# Shaping an antibody against a TetR C-terminal domain

Our starting design is an antibody Fv whose loops sit against helices and a connecting loop of its target, a TetR transcriptional regulator protein with a Firmicutes-type C-terminal domain. Nobody has measured binding here: every structure and outcome is a computed prediction.

Target sequence: MFSERYVDRMISYHAGIFRSLIAGGEIRDEDPDTLAWMYVSPVITLLSVCDRQPEREAESLEKLDAHVKLFFRTFNIERGEK

Starting design: VH: QVQLQESGPGLVKPSETLSLTCTVSGFSISDYLWHWVRQAPGKGLEWLGVIKSNGGTHYNTPFTSRLTISVDTSKNQFSLKLSSVTAADTAVYYCAREYLGDFDHWGQGTLVTVSS VL: EIVLTQSPDFQSVTPKEKVTITCRASQSIYRDLHWYQQKPDQSPKLLIKHADELESGIPSRFSGSGSGTDFTLTINSLEAEDAATYYCQQTRGVVITFGQGTKLEIK

Co-folded model of the target and the binder:
């Protein structure tokens, strides 16, 4: 579905963003490449599900939204006291 | 069109503080990561540290007790202070811009000599 | 700390030859490896980014390859102006490291 080169570029792009967020003290000082794999891998999986089973698009979007929210709630340094 | 220029004293006495400023023109300092790298005469490149415009910094481990990198967004500048210098700190000092892993712009470098 | 080890440290080469420089990382850095050229009294110049992406304005005789721990810079048909010191650099984490350098001289 996705070429290795495309996946590698997605990981490198997000690792770069996480390096910038870490440098600014905005997210936890974790390995940026590991963060990128953790962030991107569920997205690739959900897109593959949608490609094979288009009727599952709404389910996949719901899971993607939950994934993004949980990821940043977990790794943001200044999570709200809320 | 981005240009980086290092400035500061070329001669520093041992035990004193080395202080340099990098002036950025052509782009806002707010959009990138900003690095200091040095090169002792005849030696390789040594990364010193990085700053983001919000003041976040990371320093190479040997320098954590002596190095301070700071930023002044209103002047579009970032600076380096290295305390308690010795002859081993004699080097050409470079500032550099990073975007997503790409160090695409470097200053021309300024030689700082530590000597009595 | 991610250590980058270049090979060779020094090479004397004849114009028009193919030159290969290697960089080995102490742990996987995926494709976050970049190559620089530095001539005497000049700042480093980016040649190759992300292992194999040629920087704009760099002659096509330069190419990069590899991923993970083993990377190669290739100069196909060396020219006299390519006499310089070459460095690899990793940007996998926030902490940056450089290889020790490879000096190329024209014979």
């Amino acid at each position: 579905m996705f070429s290795e080169r495309y996946v590698d570029r997605m990981i490198s792009y997000h690792a770069g963003i996480f390096r910038s967020l870490i440098a600014g003290g905005e997210i936890r000082d974790e390995d940026p490449d590991t963060l990128a794999w953790m962030y991107v891998s569920p997205v690739i999986t959900l897109l593959s599900v949608c490609d094979r089973q288009p009727e599952r698009e709404a389910e996949s979007l719901e899971k993607l939204d939950a994934h993004v929210k949980l990821f940043f709630r977990t790794f943001n340094i200044e999570r709200g006291e809320k | 069109q981005v240009q980086l220029q290092e400035s500061g004293p070329g001669l520093v006495k041992p035990s004193e503080t080395l202080s340099l400023t990098c002036t950025v023109s052509g782009f806002s300092i707010s959009d990138y990561l900003w690095h200091w790298v040095r090169q002792a005469p005849g030696k390789g490149l040594e990364w010193l540290g990085v700053i983001k415009s919000n003041g976040g910094t990371h320093y190479n481990t040997p320098f954590t007790s002596r190095l301070t990198i700071s930023v002044d967004t209103s002047k579009n500048q970032f600076s380096l202070k290295l305390s308690s210098v010795t002859a081993a700190d004699t080097a050409v000092y470079y500032c550099a811009r990073e975007y997503l892993g790409d160090f695409d712009h470097w200053g021309q470098g300024t030689l700082v000599t530590v000597s009595s | 700390e991610i250590v980058l080890t270049q090979s060779p440290d020094f090479q004397s080469v004849t114009p028009k030859e193919k030159v290969t420089i290697t960089c080995r990382a102490s742990q996987s850095i995926y494709r976050d490896l970049h190559w620089y050229q530095q001539k005497p009294d000049q700042s480093p110049k980016l040649l190759i980014k992300h292992a194999d992406e040629l920087e704009s304005g760099i002659p096509s005789r330069f190419s990069g390859s590899g991923s993970g721990t083993d990377f190669t810079l290739t100069i196909n048909s060396l020219e006299a102006e390519d006499a310089a010191t070459y460095y690899c650099q990793q940007t996998r984490g926030v902490v940056i490291t450089f290889g020790q350098g490879t000096k190329l001289e024209i014979k």

Numbering runs sequentially along each chain. Heavy-chain Glu98 forms a salt bridge with target Arg19, which also hydrogen-bonds to the light-chain backbone. Heavy-chain Leu33, Lys52, Asn54 and His58 cover the target from Ser20 to Glu26, while the light chain reaches its acidic Asp31 and Asp33.

## 1. Heavy-chain Leu100

We begin with isoleucine in place of heavy-chain Leu100, which rests against target Tyr13, Gly16 and Ile17. Is this mutation predicted to favour binding or disfavour it?

It strongly disfavours it, and the mutant has no reliable placement on the target. Branching nearer the backbone may fit this helix face poorly.

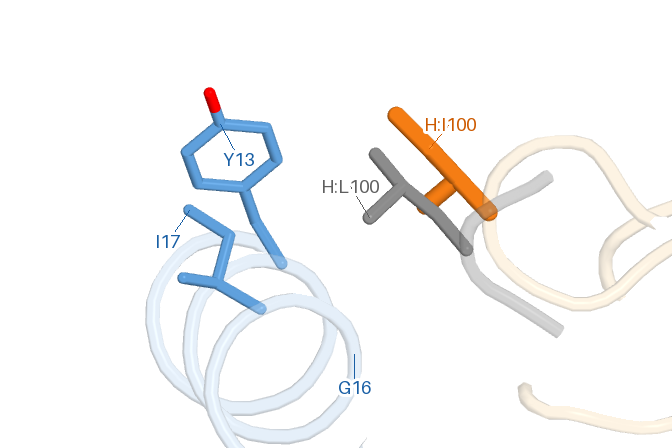
Isoleucine (orange) in place of heavy-chain Leu100 (gray), with target Tyr13, Gly16 and Ile17 (blue). Throughout, dashed lines are the polar contacts of just the one model drawn; the text goes by what most predictions agree on, which may be fewer bonds.

## 2. Heavy-chain Glu98

Would glutamine in place of heavy-chain Glu98, the partner of target Arg19, be a gain or a loss for predicted binding?

A large loss, leaving the complex uncertain. Glutamine keeps roughly the same shape without the charge, so the charge probably matters.

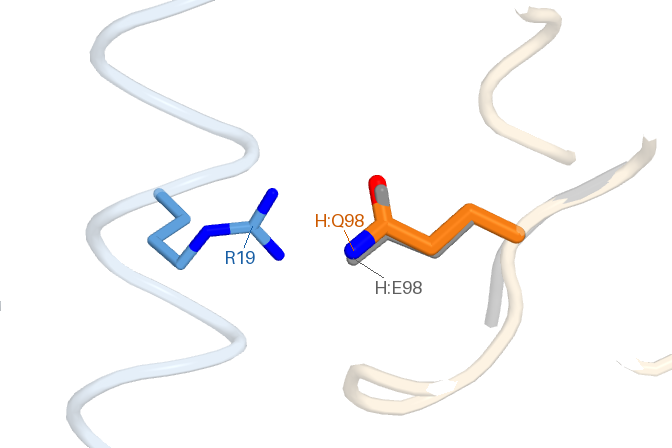
Glutamine in place of heavy-chain Glu98, overlaid on the starting pose beside target Arg19.

## 3. Heavy-chain His58 and light-chain Val94

Take isoleucine in place of heavy-chain His58 and glycine in place of light-chain Val94. The histidine hydrogen-bonds to the target's Ile22 backbone and touches its Ala23; the valine leans on that same isoleucine. What does the pair do to predicted affinity?

It reduces it sharply, and no trustworthy arrangement emerges. Lost packing around target Ile22 may contribute, but we cannot divide the blame.

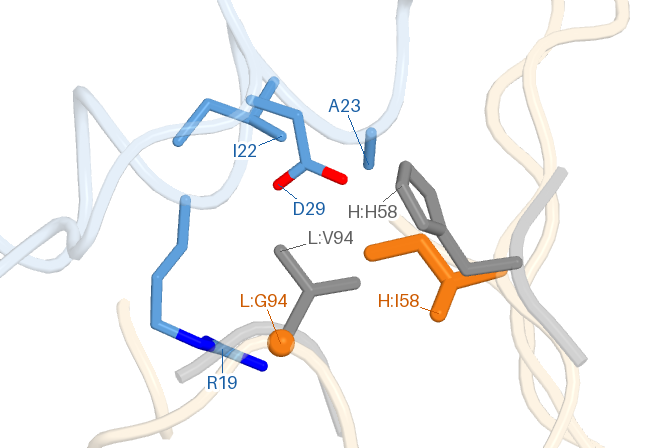
Isoleucine in place of heavy-chain His58 and glycine in place of light-chain Val94, overlaid on the starting pose near target Ile22 and Ala23.

## 4. Heavy-chain Lys52

Heavy-chain Lys52 hydrogen-bonds to target Ser20, touches Gly24 and pairs with Glu26. With arginine in its place, is predicted binding worse than in the best design so far?

Yes, far worse, and the antibody's position becomes doubtful. Since the charge is preserved, arginine's broader tip may be the difficulty.

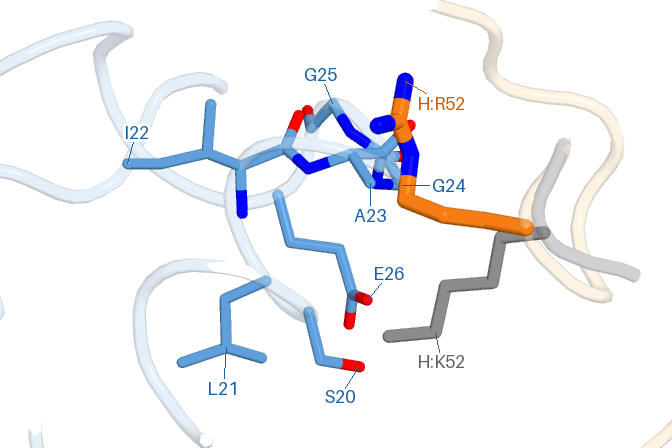
Arginine in place of heavy-chain Lys52, overlaid on the starting pose near target Ser20, Gly24 and Glu26.

## 5. Light-chain Arg92 and Val94

Now consider serine in place of light-chain Arg92, which bridges to target Asp31 and Asp33, with tyrosine in place of light-chain Val94, which touches target Ile22. Your verdict: a help, a hindrance, or neither?

A major predicted hindrance, with no dependable complex to inspect. Lost charge pairing, crowding by the ring, or both could be responsible.

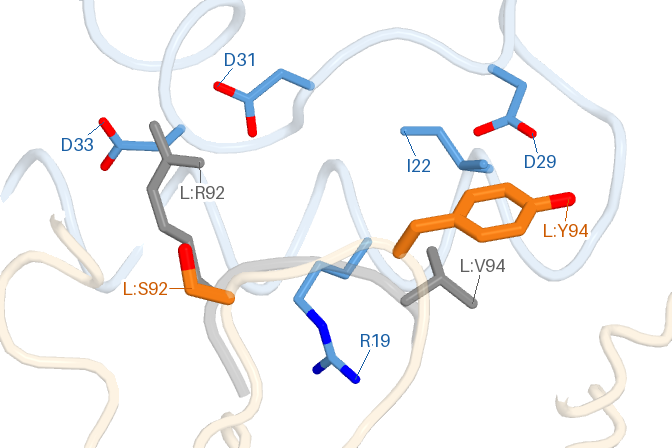
Serine in place of light-chain Arg92 and tyrosine in place of light-chain Val94, overlaid on the starting pose near target Ile22, Asp31 and Asp33.

## 6. Heavy-chain Gly56

Heavy-chain Gly56 only grazes target Ala23 and Gly24. Does leucine in its place favour modelled binding or disfavour it?

It disfavours it heavily, and the mutant cannot be placed with confidence. Glycine's faint contacts do not explain so large an effect.

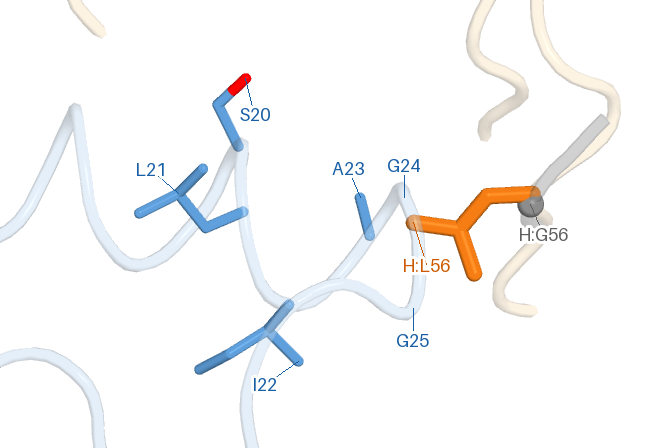
Leucine in place of heavy-chain Gly56, overlaid on the starting pose near target Ala23 and Gly24.

## 7. Heavy-chain Leu33

Heavy-chain Leu33 lies against target Ser20 and Ala23. Would phenylalanine in its place be a gain or a loss?

A large predicted loss, with the binding geometry unresolved. The ring may need more room than this close approach to the helix allows.

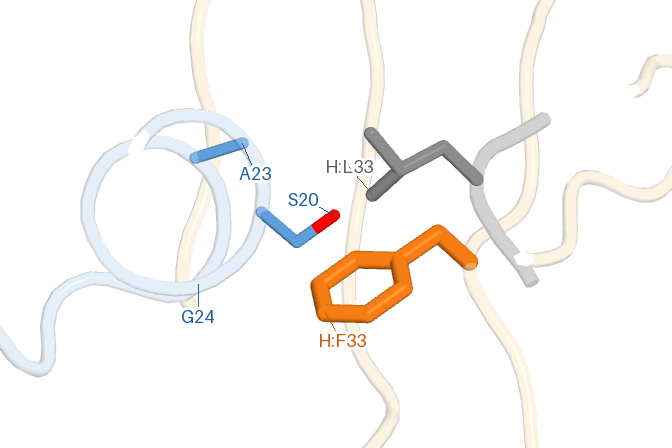
Phenylalanine in place of heavy-chain Leu33, with target Ser20, Ala23 and Gly24.

## 8. Heavy-chain His58

Here we have arginine in place of heavy-chain His58, which meets target Ala23 and the Ile22 backbone. What happens to predicted affinity?

It falls steeply in this background. Without a credible structure, the contacts cannot tell us why.

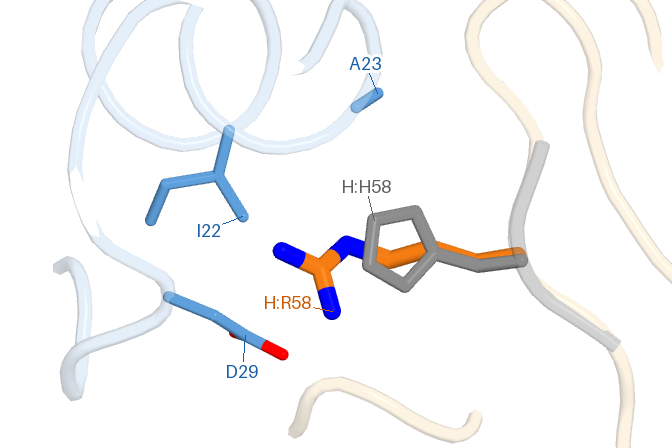
Arginine in place of heavy-chain His58, overlaid on the starting pose near target Ile22, Ala23 and Asp29.

## 9. Heavy-chain Glu98 and light-chain Asp32

This mutant has arginine in place of heavy-chain Glu98, which pairs with target Arg19, and proline in place of light-chain Asp32, which sits near the like-charged target Asp33. Is it expected to bind worse than the best design so far?

Yes, much worse, and its placement is unreliable. Arginine facing arginine plausibly repels, though proline could also distort its loop. We still hold the starting design.

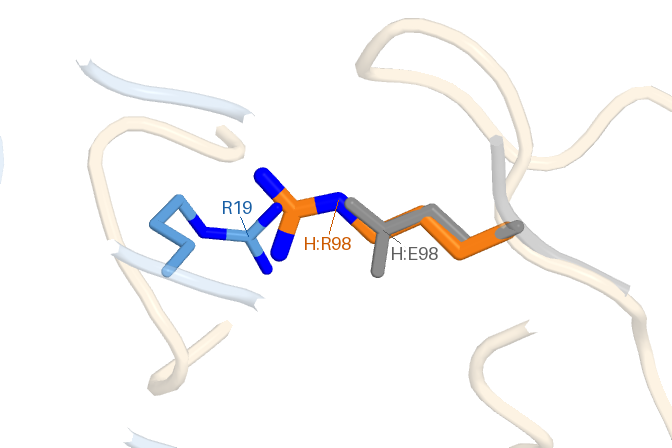
Arginine in place of heavy-chain Glu98, overlaid on the starting pose beside target Arg19.

## 10. Light-chain Val94

How would you judge methionine in place of light-chain Val94, which contacts target Ile22: a help, a hindrance, or neither?

A predicted help, and this becomes the best design so far. Methionine spans target Arg19, Ile22 and Ala23, probably because a long, flexible side chain can follow that surface. Elsewhere, heavy-chain Lys52 picks up target Ala23, light-chain His50 meets target Ser12, and light-chain Arg31 no longer sits close to the like-charged target Arg5.

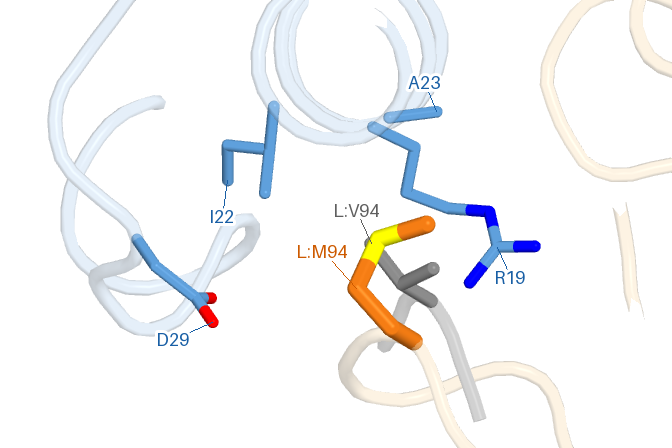
Methionine in place of light-chain Val94, with target Arg19, Ile22 and Ala23.

## 11. Light-chain Glu53

Light-chain Glu53 just brushes target Arg9. Does tryptophan in its place favour or disfavour computed binding?

It greatly disfavours it, leaving no convincing complex. Added bulk or lost long-range attraction might matter, but such a marginal contact settles little.

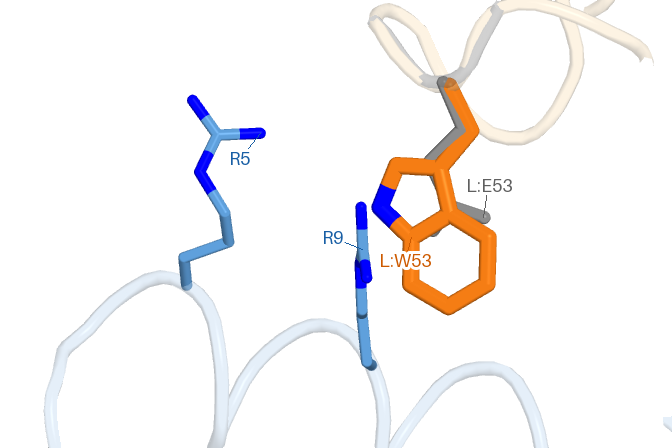
Tryptophan in place of light-chain Glu53, overlaid on the earlier pose near target Arg5 and Arg9.

## 12. Light-chain Tyr30 and Asp32

Next come leucine in place of light-chain Tyr30 and tyrosine in place of light-chain Asp32. The old tyrosine touches target Asp33, and the old aspartate puts a like charge near it. A gain or a loss?

A predicted gain, and both mutations carry forward. Leucine keeps the contact, while the new tyrosine lies against target Ser12, Ala15 and Asp33, hydrogen-bonding to the last. Exchanging repulsion for a hydrogen bond is a likely reason, although neither mutation is tested alone. Meanwhile, heavy-chain Lys52 lets go of target Ala23, and heavy-chain Leu100 of target Gly16.

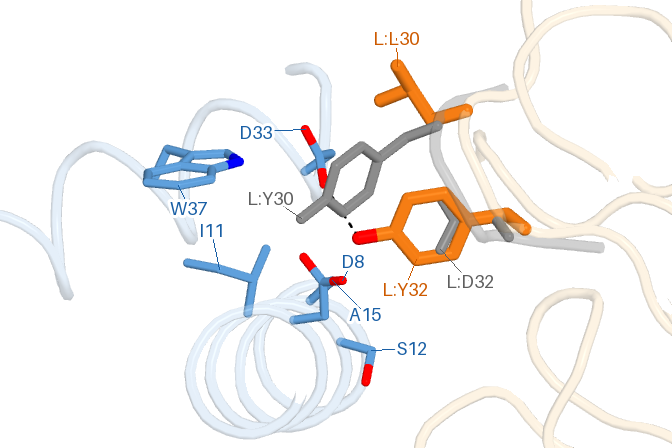
Leucine in place of light-chain Tyr30 and tyrosine in place of light-chain Asp32, with target Ser12, Ala15 and Asp33.

## 13. Heavy-chain Asn54 and light-chain Arg31

Try histidine in place of heavy-chain Asn54, which touches target Gly24 and hydrogen-bonds to its backbone, with asparagine in place of light-chain Arg31, now salt-bridged to target Asp8. What does this do to expected affinity?

It reduces it. Histidine finds no lasting partner, and the new asparagine scarcely reaches target Asp8. Heavy-chain Lys52 shifts its packing from target Ser20 to Ala23, which heavy-chain His58 releases. A salt bridge gained between light-chain Asp52 and target Arg5 apparently cannot offset these losses.

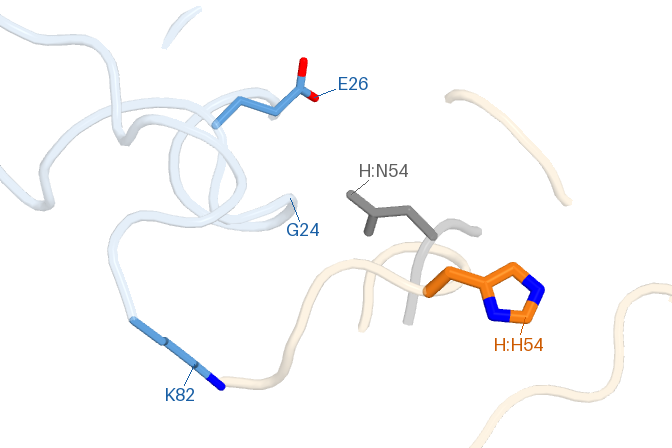
Histidine in place of heavy-chain Asn54, with target Gly24, Glu26 and Lys82.

## 14. Heavy-chain His58

We return to arginine in place of heavy-chain His58, which now simply rests on target Ala23. Is this mutant predicted to bind worse than the best design so far?

No, better, and we keep it. Arginine forms a salt bridge with target Asp29, the likely source of the gain. The same mutation fares very badly in mutant 8, so its value seems to depend on the light-chain changes adopted since, though the contacts do not show how.

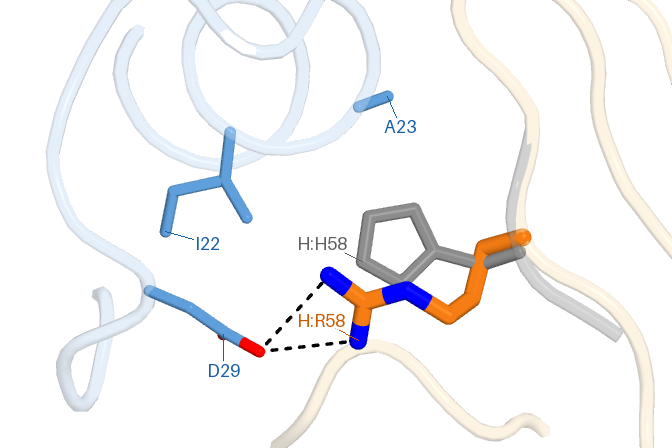
Arginine in place of heavy-chain His58, with target Ile22, Ala23 and Asp29.

## 15. Heavy-chain Glu98 and light-chain Met94

Consider asparagine in place of heavy-chain Glu98 and leucine in place of light-chain Met94. Both old residues engage target Arg19, and methionine also covers target Ile22 and Ala23. Would you call this a help, a hindrance, or neither?

A predicted hindrance. Asparagine makes no persistent contact, while leucine meets target Ile22, Asp29 and Pro32. Although the backbone of light-chain Arg92 gains a hydrogen bond to target Arg19, the missing salt bridge probably costs more, in keeping with mutant 2. Leucine's share remains unknown.

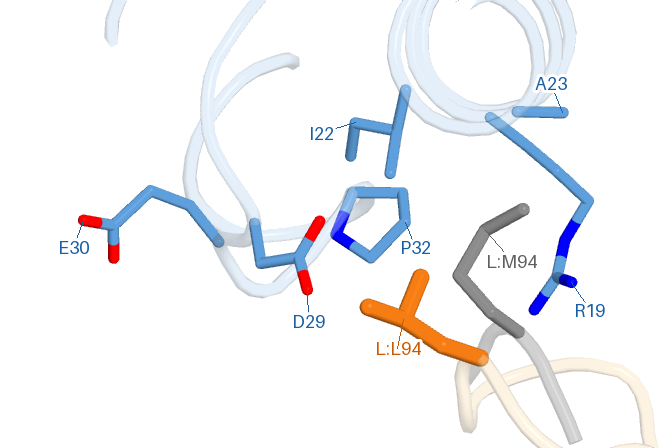
Leucine in place of light-chain Met94, with target Arg19, Ile22, Asp29 and Pro32.

## 16. Light-chain Val95

Light-chain Val95 has no consistent partner on the target. Does arginine in its place favour predicted binding or disfavour it?

Neither, it seems, so valine stays. Heavy-chain Leu100 regains target Gly16, but arginine itself remains unengaged, presumably because it lies outside the interface.

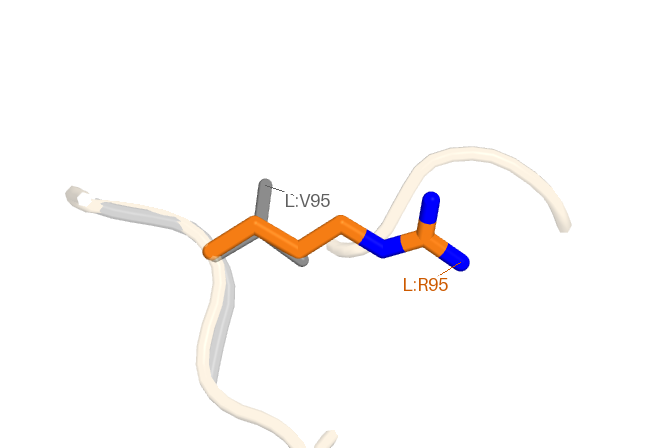
Arginine in place of light-chain Val95, with no target residue near enough to draw.

## 17. Heavy-chain Gly56

Would methionine in place of heavy-chain Gly56, which skims target Ala23 and Gly24, be a gain or a loss?

Neither one, by prediction, and we retain glycine. Methionine settles against target Gly24 while heavy-chain Asn54 loses its packing there, perhaps an even trade. The contrast with leucine in mutant 6 could reflect either side-chain shape or the changed background.

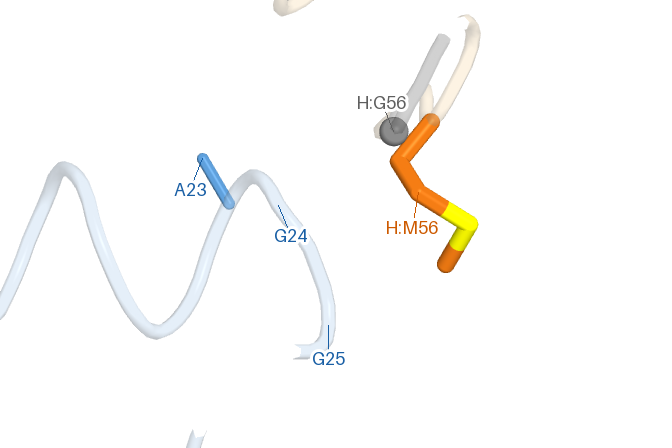
Methionine in place of heavy-chain Gly56, with target Ala23, Gly24 and Gly25.

## 18. Light-chain Gly93

Light-chain Gly93 hydrogen-bonds through its backbone to target Arg19. What does tyrosine in its place do to modelled affinity?

It leaves it about the same, so glycine remains. The backbone bond survives, and the ring's new contact with target Asp31 appears to add little.

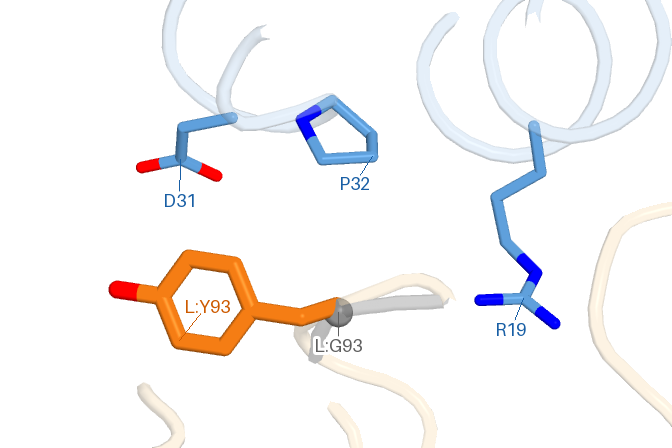
Tyrosine in place of light-chain Gly93, with target Arg19, Asp31 and Pro32.

## What does this target want from a binder?

The best design overall is mutant 14. It carries arginine in place of heavy-chain His58 and, on the light chain, leucine in place of Tyr30, tyrosine in place of Asp32 and methionine in place of Val94. Its predicted binding is far better than the starting design's, with moderate confidence in the modelled interface.

Final design: VH: QVQLQESGPGLVKPSETLSLTCTVSGFSISDYLWHWVRQAPGKGLEWLGVIKSNGGTRYNTPFTSRLTISVDTSKNQFSLKLSSVTAADTAVYYCAREYLGDFDHWGQGTLVTVSS VL: EIVLTQSPDFQSVTPKEKVTITCRASQSILRYLHWYQQKPDQSPKLLIKHADELESGIPSRFSGSGSGTDFTLTINSLEAEDAATYYCQQTRGMVITFGQGTKLEIK

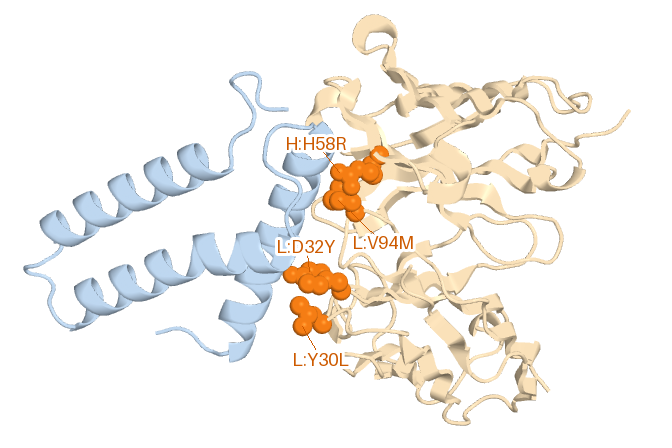
The whole final complex, with the target pale blue, the binder pale orange and the side chains that differ from the start as orange spheres.

The predictions favour a binder built around target Arg19, with an acidic heavy-chain Glu98, a backbone hydrogen bond from light-chain position 93 and a long, flexible light-chain Met94. They also favour positive partners for the target's acidic loop: heavy-chain Lys52 for Glu26, light-chain Arg92 for Asp31 and, once the light-chain changes are present, heavy-chain Arg58 for Asp29.

Near target Asp33, the preferred pair is the uncharged light-chain Leu30 and Tyr32. Against the helix, the predictions favour leucines at heavy-chain positions 33 and 100, with heavy-chain Asn54 hydrogen-bonding at its end. Support for that asparagine, and for light-chain Arg92, comes only from paired mutations.

What should we avoid? The predictions warn against removing the charge of heavy-chain Glu98 and putting tryptophan at light-chain position 53. Even seemingly mild heavy-chain swaps are costly in the starting design: isoleucine at 100, arginine at 52 and phenylalanine at 33. Extra bulk at heavy-chain position 56 or light-chain positions 93 and 95 brings no predicted benefit.